The binder covered a largely β-strand surface, with adjoining loops, on the ubiquitin 3 binding protein But2 C-terminal domain-containing protein from Sordariomycetes. This surface offered exposed tyrosines, a polar patch and a strand edge available for backbone pairing. All structures and binding outcomes described here were computed, and none was measured.

Target sequence: MLFKSVFCVAAAATSAMAAPTVLDRAVCTANKPIDTFASWANNTNSLGSVSGDDKTMGSISVSGTTLSLTTKTTSYFYENLPCEDLAAASSGFTDISFKLSGPAQSSFLLEIQTKANCNATAHSSVFHNVTVPAGTALSQVTVPLSDFTGANLAVATSLTFSTFNKTGDYKLSDLQLVCKK

Starting minibinder (71 residues): MTERPIKVVRLPKDPDERREAAEEIAEETGMQFATLRSVLRDAVPGSAVEAGGKLFSYDPETRIATVAILD

The two are predicted to dock like this:
């Protein structure tokens, strides 16, 4: 008695793979800007939410599409998110990416705040350390959203750059959500 | 899960003094100062943030801020 494994099961499995494409296509289809810094003068990011530093920076400015920060010990820069769905299964987004420069051997914390639901008043924070790339040119940095272990990514409420281990000048551009193809 | 308070303080009314007090709270408790931002800015009853096994809460009517260990 042969399984004839070849015959229908293999073909059916191949056919079944086509069904999942509906969910993948119904989510993101392209990268999504968080902040191009085009509305910096209005304290507004690319999602229509407030961004800023609450005057914690030594200086903060935008030239073209590049944010320039001079940091102090307790400096931060935040991006509010409009109860954003960043969970991979429902949104298709897998990473946060941006171009970055800063002092040699520098780092900072990237913090995601989330809620249990969009109406909740309590936040939860999860952190990821970012090492600033070597060199003086803006370099691409990509942070997997899965590195924010335990965060309720379906309900993201802010993204914050803070805890710079070196005071100095940092530049940031092209802050976006990366869509998995 | 239990909340064990480790810091209870009334924050100043003045925004700049309040920010300085929040920086001290963060330094003393080991929470990140930036993390406290959303709670102090929202300033609504029930406002809180959990991070790293600690909970920061703030009552805007009494101006009482609390940091508790979650264990």

In the starting complex, binder helix 2 lay against target Y76 and Y78 and hydrogen-bonded to target E111 and Q113, while binder strand 2 paired with the backbone of target H123 and S125. Each candidate was made by substitution in the template, the best binder at that point.

Candidate 1, combining D42→E, P45→N and E50→M, was judged a heavy loss for predicted binding. Binder E50 had paired with target H123 and S125 and hydrogen-bonded to S124, whereas loop residues D42 and P45 only grazed the target. Methionine would forfeit a polar side chain, but no reliable complex emerged and no substitution could be blamed individually.

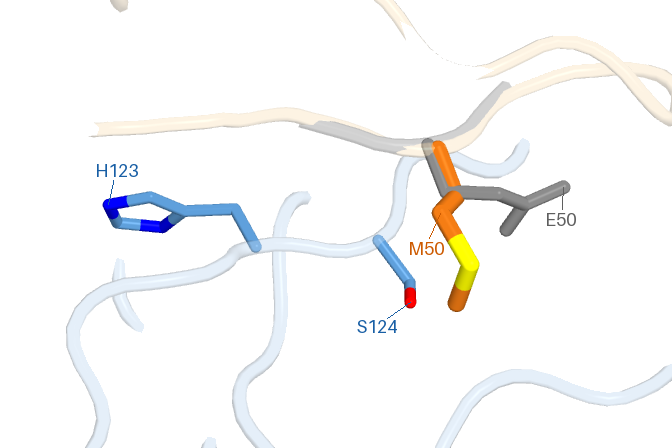
Binder E50→M near target H123 and S124, with the old side chain gray, the new one orange and target residues blue. Only one of the repeated predictions is pictured each time, with dashes for its possible hydrogen bonds; the discussion ignores those that don't recur across predictions.

With D42→N, A48→R and A51→V in candidate 2, affinity was predicted to fall sharply. On binder strand 2, A48 had paired with target H123, and A51 had lightly contacted target S125 and F127. Larger side chains may have crowded this pairing, although the binding mode was uncertain and the loop substitution could also have contributed.

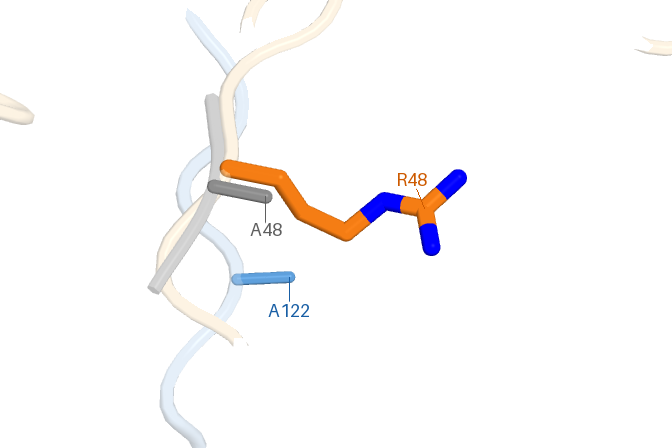
Binder A48→R beside target A122.

Following A48→H, candidate 3 was predicted to bind better than the template and replaced it. Histidine kept the backbone pairing with target H123, extended it to T121 and packed against A122. Binder D42 and V44 also settled against target T121, and the salt bridge to target D54 passed from binder R41 to R37. Fuller engagement of the strand edge plausibly explained the gain.

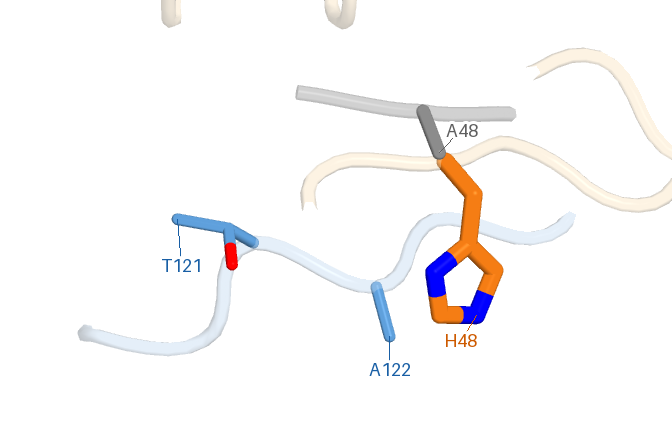
Binder A48→H beside target T121 and A122.

The modelled affinity of candidate 4, with T35→H, V49→Y and E50→Y, came out far behind the template's. Binder T35 had hydrogen-bonded to target E111 and Q113, V49 had rested on target H123, and E50 had paired with the strand edge. Three aromatic rings may have been too bulky for these sites, but the binder could not be placed reliably.

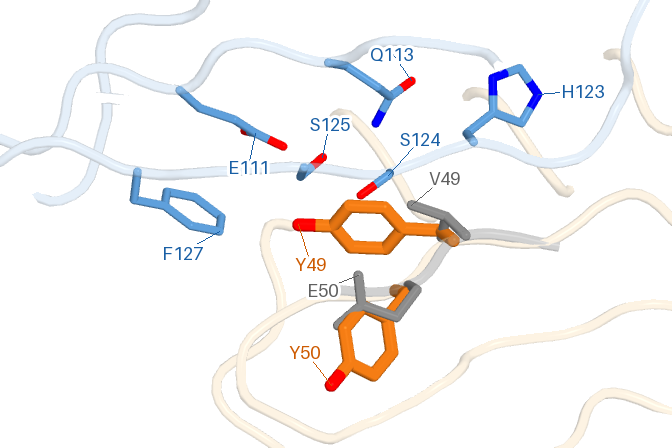
Binder E50→Y and V49→Y, overlaid on the template's pose, near target Q113, H123, S124 and S125.

Candidate 5 carried H48→K and underperformed the template in predicted binding. Lysine preserved the pairing with target T121 and H123 and the packing against A122. Although binder G46 gained a backbone hydrogen bond to target T121, binder D42 and V44 lost their packing there, and R37 lost its salt bridge. Lysine perhaps supported the neighbouring loop less well.

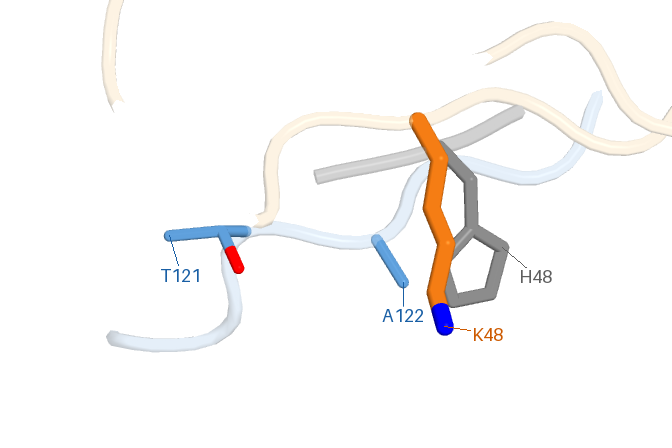
Binder H48→K beside target T121 and A122.

Candidate 6, combining R41→I, V49→L and E50→R, counted as a major setback for predicted binding. Binder position 41, already peripheral, made no stable contact, while L49 added packing against target S124. R50 retained the backbone pairing but lost the hydrogen bond to that serine, and binder D42 disengaged from target T121 and H123. These losses may have outweighed the added packing.

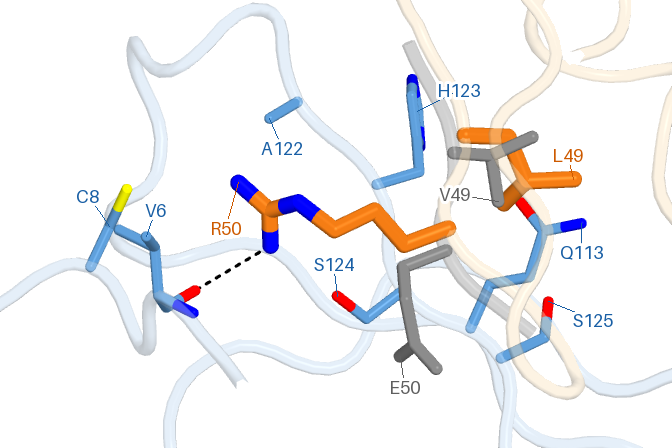
Binder E50→R and V49→L near target H123, S124 and S125.

With F33→I in candidate 7, affinity was expected to fall. Both side chains packed from binder helix 2 against target Y76, although binder D42 lost its packing against target T121. A flat aromatic ring probably suited the tyrosine better than β-branched isoleucine.

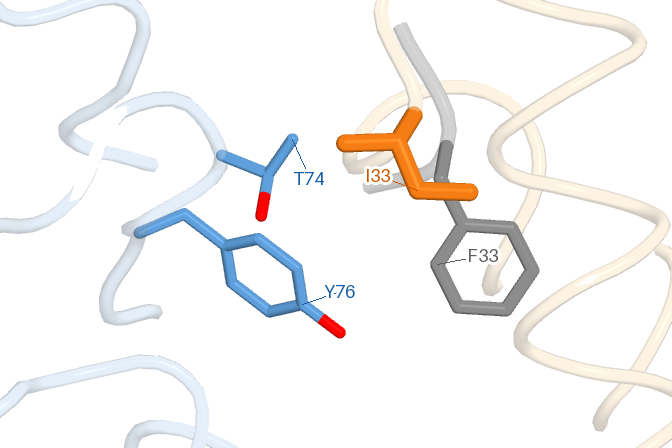
Binder F33→I beside target T74 and Y76.

Following G46→T, candidate 8 was predicted to bind far worse than the template. This binder loop position only brushed target T121 in either form. Elsewhere, new contacts formed with target T74 and T160, but binder T35, R37 and S38 lost contacts with target Q113, D54 and H123, respectively. Glycine may have permitted a loop conformation that threonine could not adopt without shifting the binder.

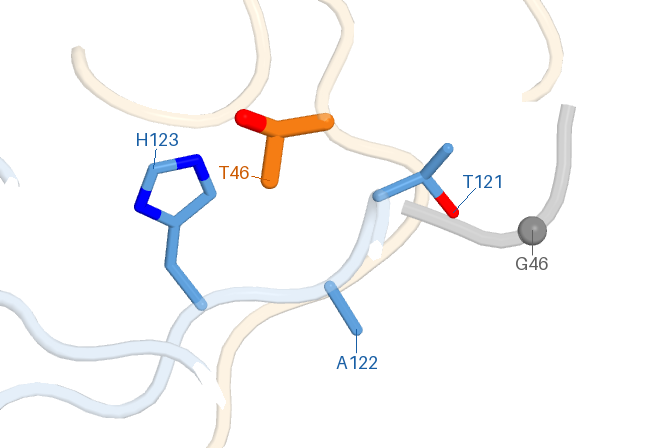
Binder G46→T near target T121, A122 and H123, with the template overlaid on the new pose.

The computed affinity of candidate 9, with D42→N, trailed the template's by a wide margin. Binder D42 had packed against target T121 and hydrogen-bonded to H123, whereas asparagine held no lasting contact. Binder S47 also lost its hydrogen bond to target T121. Because the two side chains are similar in size, the carboxylate itself appeared to secure the loop.

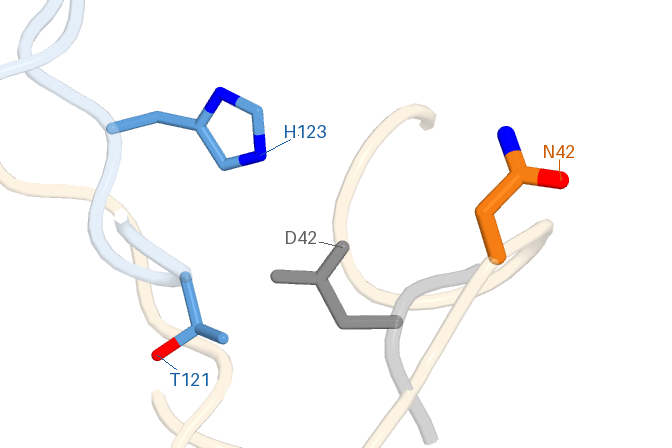
Binder D42→N near target T121 and H123.

Candidate 10 carried S47→A and fell short of the template in predicted binding. Removing this loop hydroxyl eliminated a hydrogen bond to the backbone of target T121, leaving only marginal contact. The packing of binder D42 and the salt bridge of binder R37 also disappeared, suggesting that serine helped seat the loop.

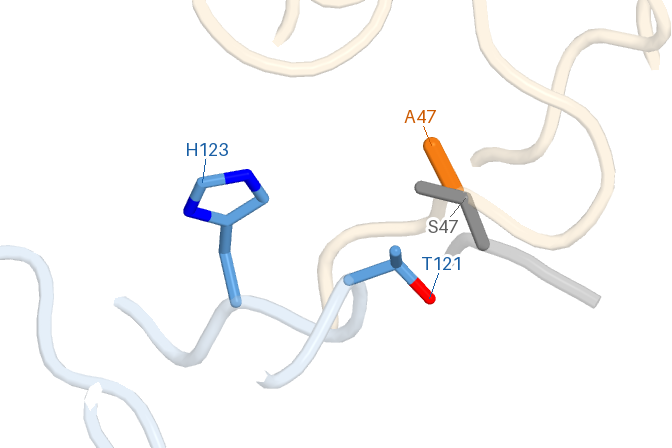
Binder S47→A near target T121 and H123.

Candidate 11, combining S38→E, D42→S and E50→D, was rated strongly unfavorable for predicted binding. Binder S38 had hydrogen-bonded to target Q113, and all three original residues had contacted target H123. No dependable complex was obtained. Removal of the D42 carboxylate was one plausible cause, but its effect could not be separated from the others.

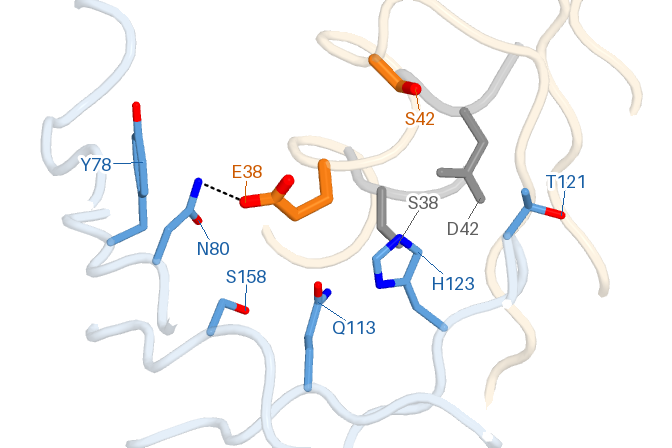
Binder S38→E and D42→S near target Q113, T121 and H123.

With S38→N in candidate 12, affinity was predicted to drop steeply. Asparagine on binder helix 2 kept the hydrogen bond to target Q113 but lost the packing against H123, and binder D42 no longer rested on target T121. The site seemed to require serine's compactness as well as its polarity.

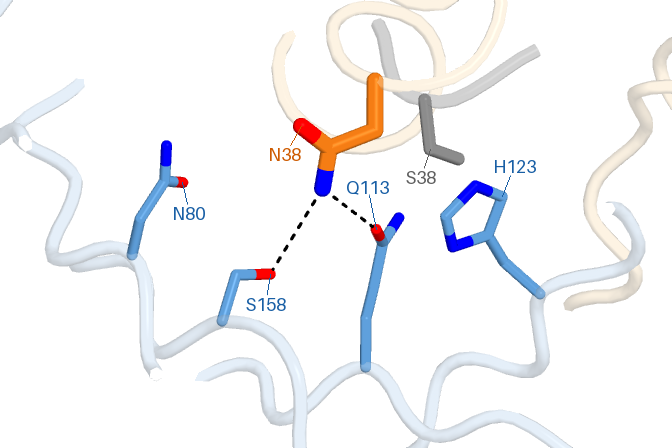
Binder S38→N among target N80, Q113, H123 and S158.

Following A34→R, candidate 13 was expected to bind much more weakly than the template. The methyl group of binder A34, on helix 2, had sat against target Y76. The variant had no well-defined binding mode, so the likeliest reading was that a long, charged side chain lacked room there.

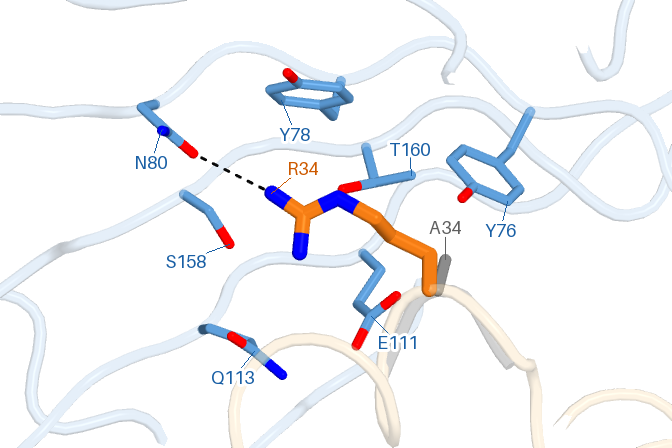
Binder A34→R among target Y76, Y78, E111 and T160.

The modelled affinity of candidate 14, with Q32→D, R37→N and S38→T, came out far below the template's. In the binder loop, D32 kept contacts with target F127 and T163 but brought negative charge close to target E111. Binder N37 gained a hydrogen bond to target Y76 while losing contact with target D54 and Y78, and binder T38 retained serine's contacts. Charge repulsion and the shorter reach of N37 were possible causes, neither tested alone.

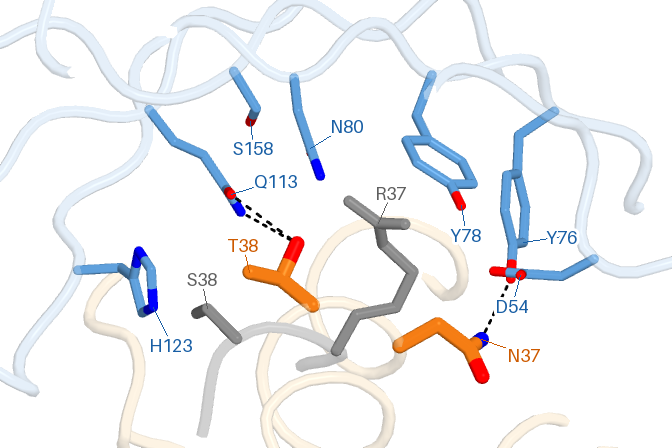
Binder R37→N and S38→T near target D54, Y76, Y78, Q113 and H123.

Candidate 15 carried K7→Y, H48→A and I69→E and outperformed the template in predicted binding, so all three were carried forward. Binder positions 7 and 69, on strands 1 and 4, made no stable target contact before or after. A48 kept its pairing with target H123 but gave up T121 and A122. Binder Q32, F33 and R37 gained contacts with target L109, T74 and Y76, respectively, while R37 lost those with target D54 and Y78, and T35 lost its bond to target Q113. Contacts at the substituted sites did not explain the improvement.

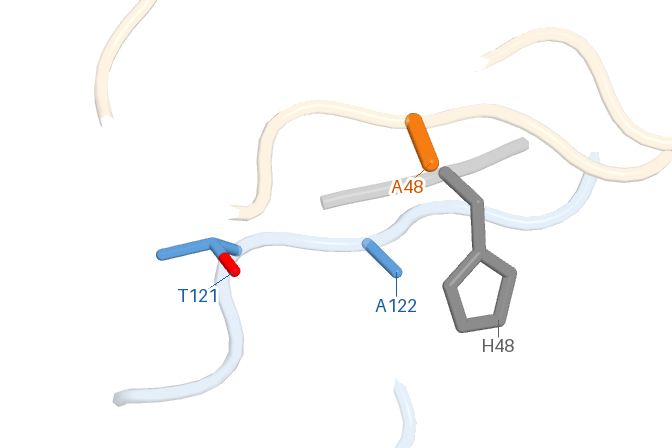
Binder H48→A beside target T121 and A122.

Candidate 16, with A51→R, was judged a large loss for predicted binding. Binder A51, on strand 2, had made only glancing contact with target S125 and F127. Arginine may have obstructed the adjacent strand pairing, although no trustworthy complex was available to confirm this.

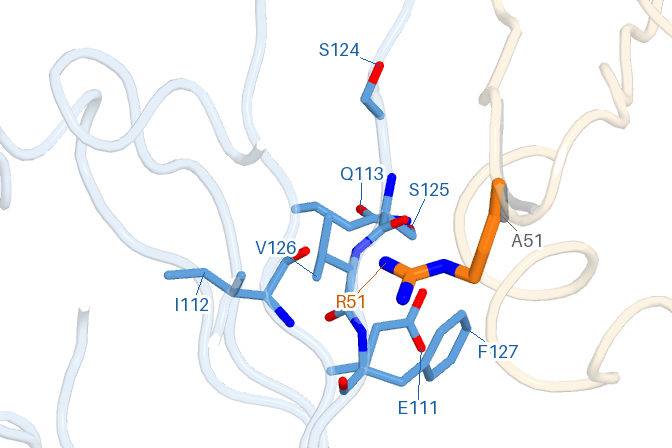
Binder A51→R, overlaid on the template's pose, near target E111, S125 and F127.

The best design overall was candidate 15: MTERPIYVVRLPKDPDERREAAEEIAEETGMQFATLRSVLRDAVPGSAVEAGGKLFSYDPETRIATVAELD

Its complex was modelled with confidence, and its predicted binding was far better than that of the start. Because position 48 had returned to alanine, the two differed only by K7→Y and I69→E. That pair therefore accounted for the net gain, perhaps through an effect on the binder's fold, although their separate contributions remained unknown.

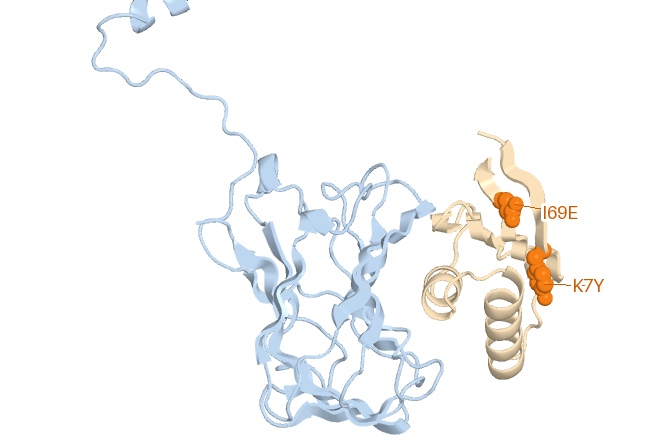
The final complex, with the target pale blue, the binder pale orange and the side chains changed by K7→Y and I69→E as orange spheres.

Overall, the predictions favored a binder that laid a helix across target Y76 and Y78 and paired a strand with target H123 and S125. On the helix, they favored aromatic F33 and compact A34 and S38. The best design also kept polar binder Q32 and T35 near target T163 and E111, and long, basic R37 and R41 by the tyrosines, with R41 bridging to target D54. In the binder loop facing target T121, the preferred features were the D42 carboxylate, the flexibility of G46 and the S47 hydroxyl, each tested alone only alongside H48. On the binder strand, position 48 accommodated histidine or alanine, followed by hydrophobic V49, hydrogen-bonding E50 and small A51. Away from the interface, Y7 and E69 were favored together. The predictions disfavored arginine at binder positions 34 and 51, a larger residue at 38 or 46, loss of the loop's hydrogen bonds and, less certainly, negative charge near target E111.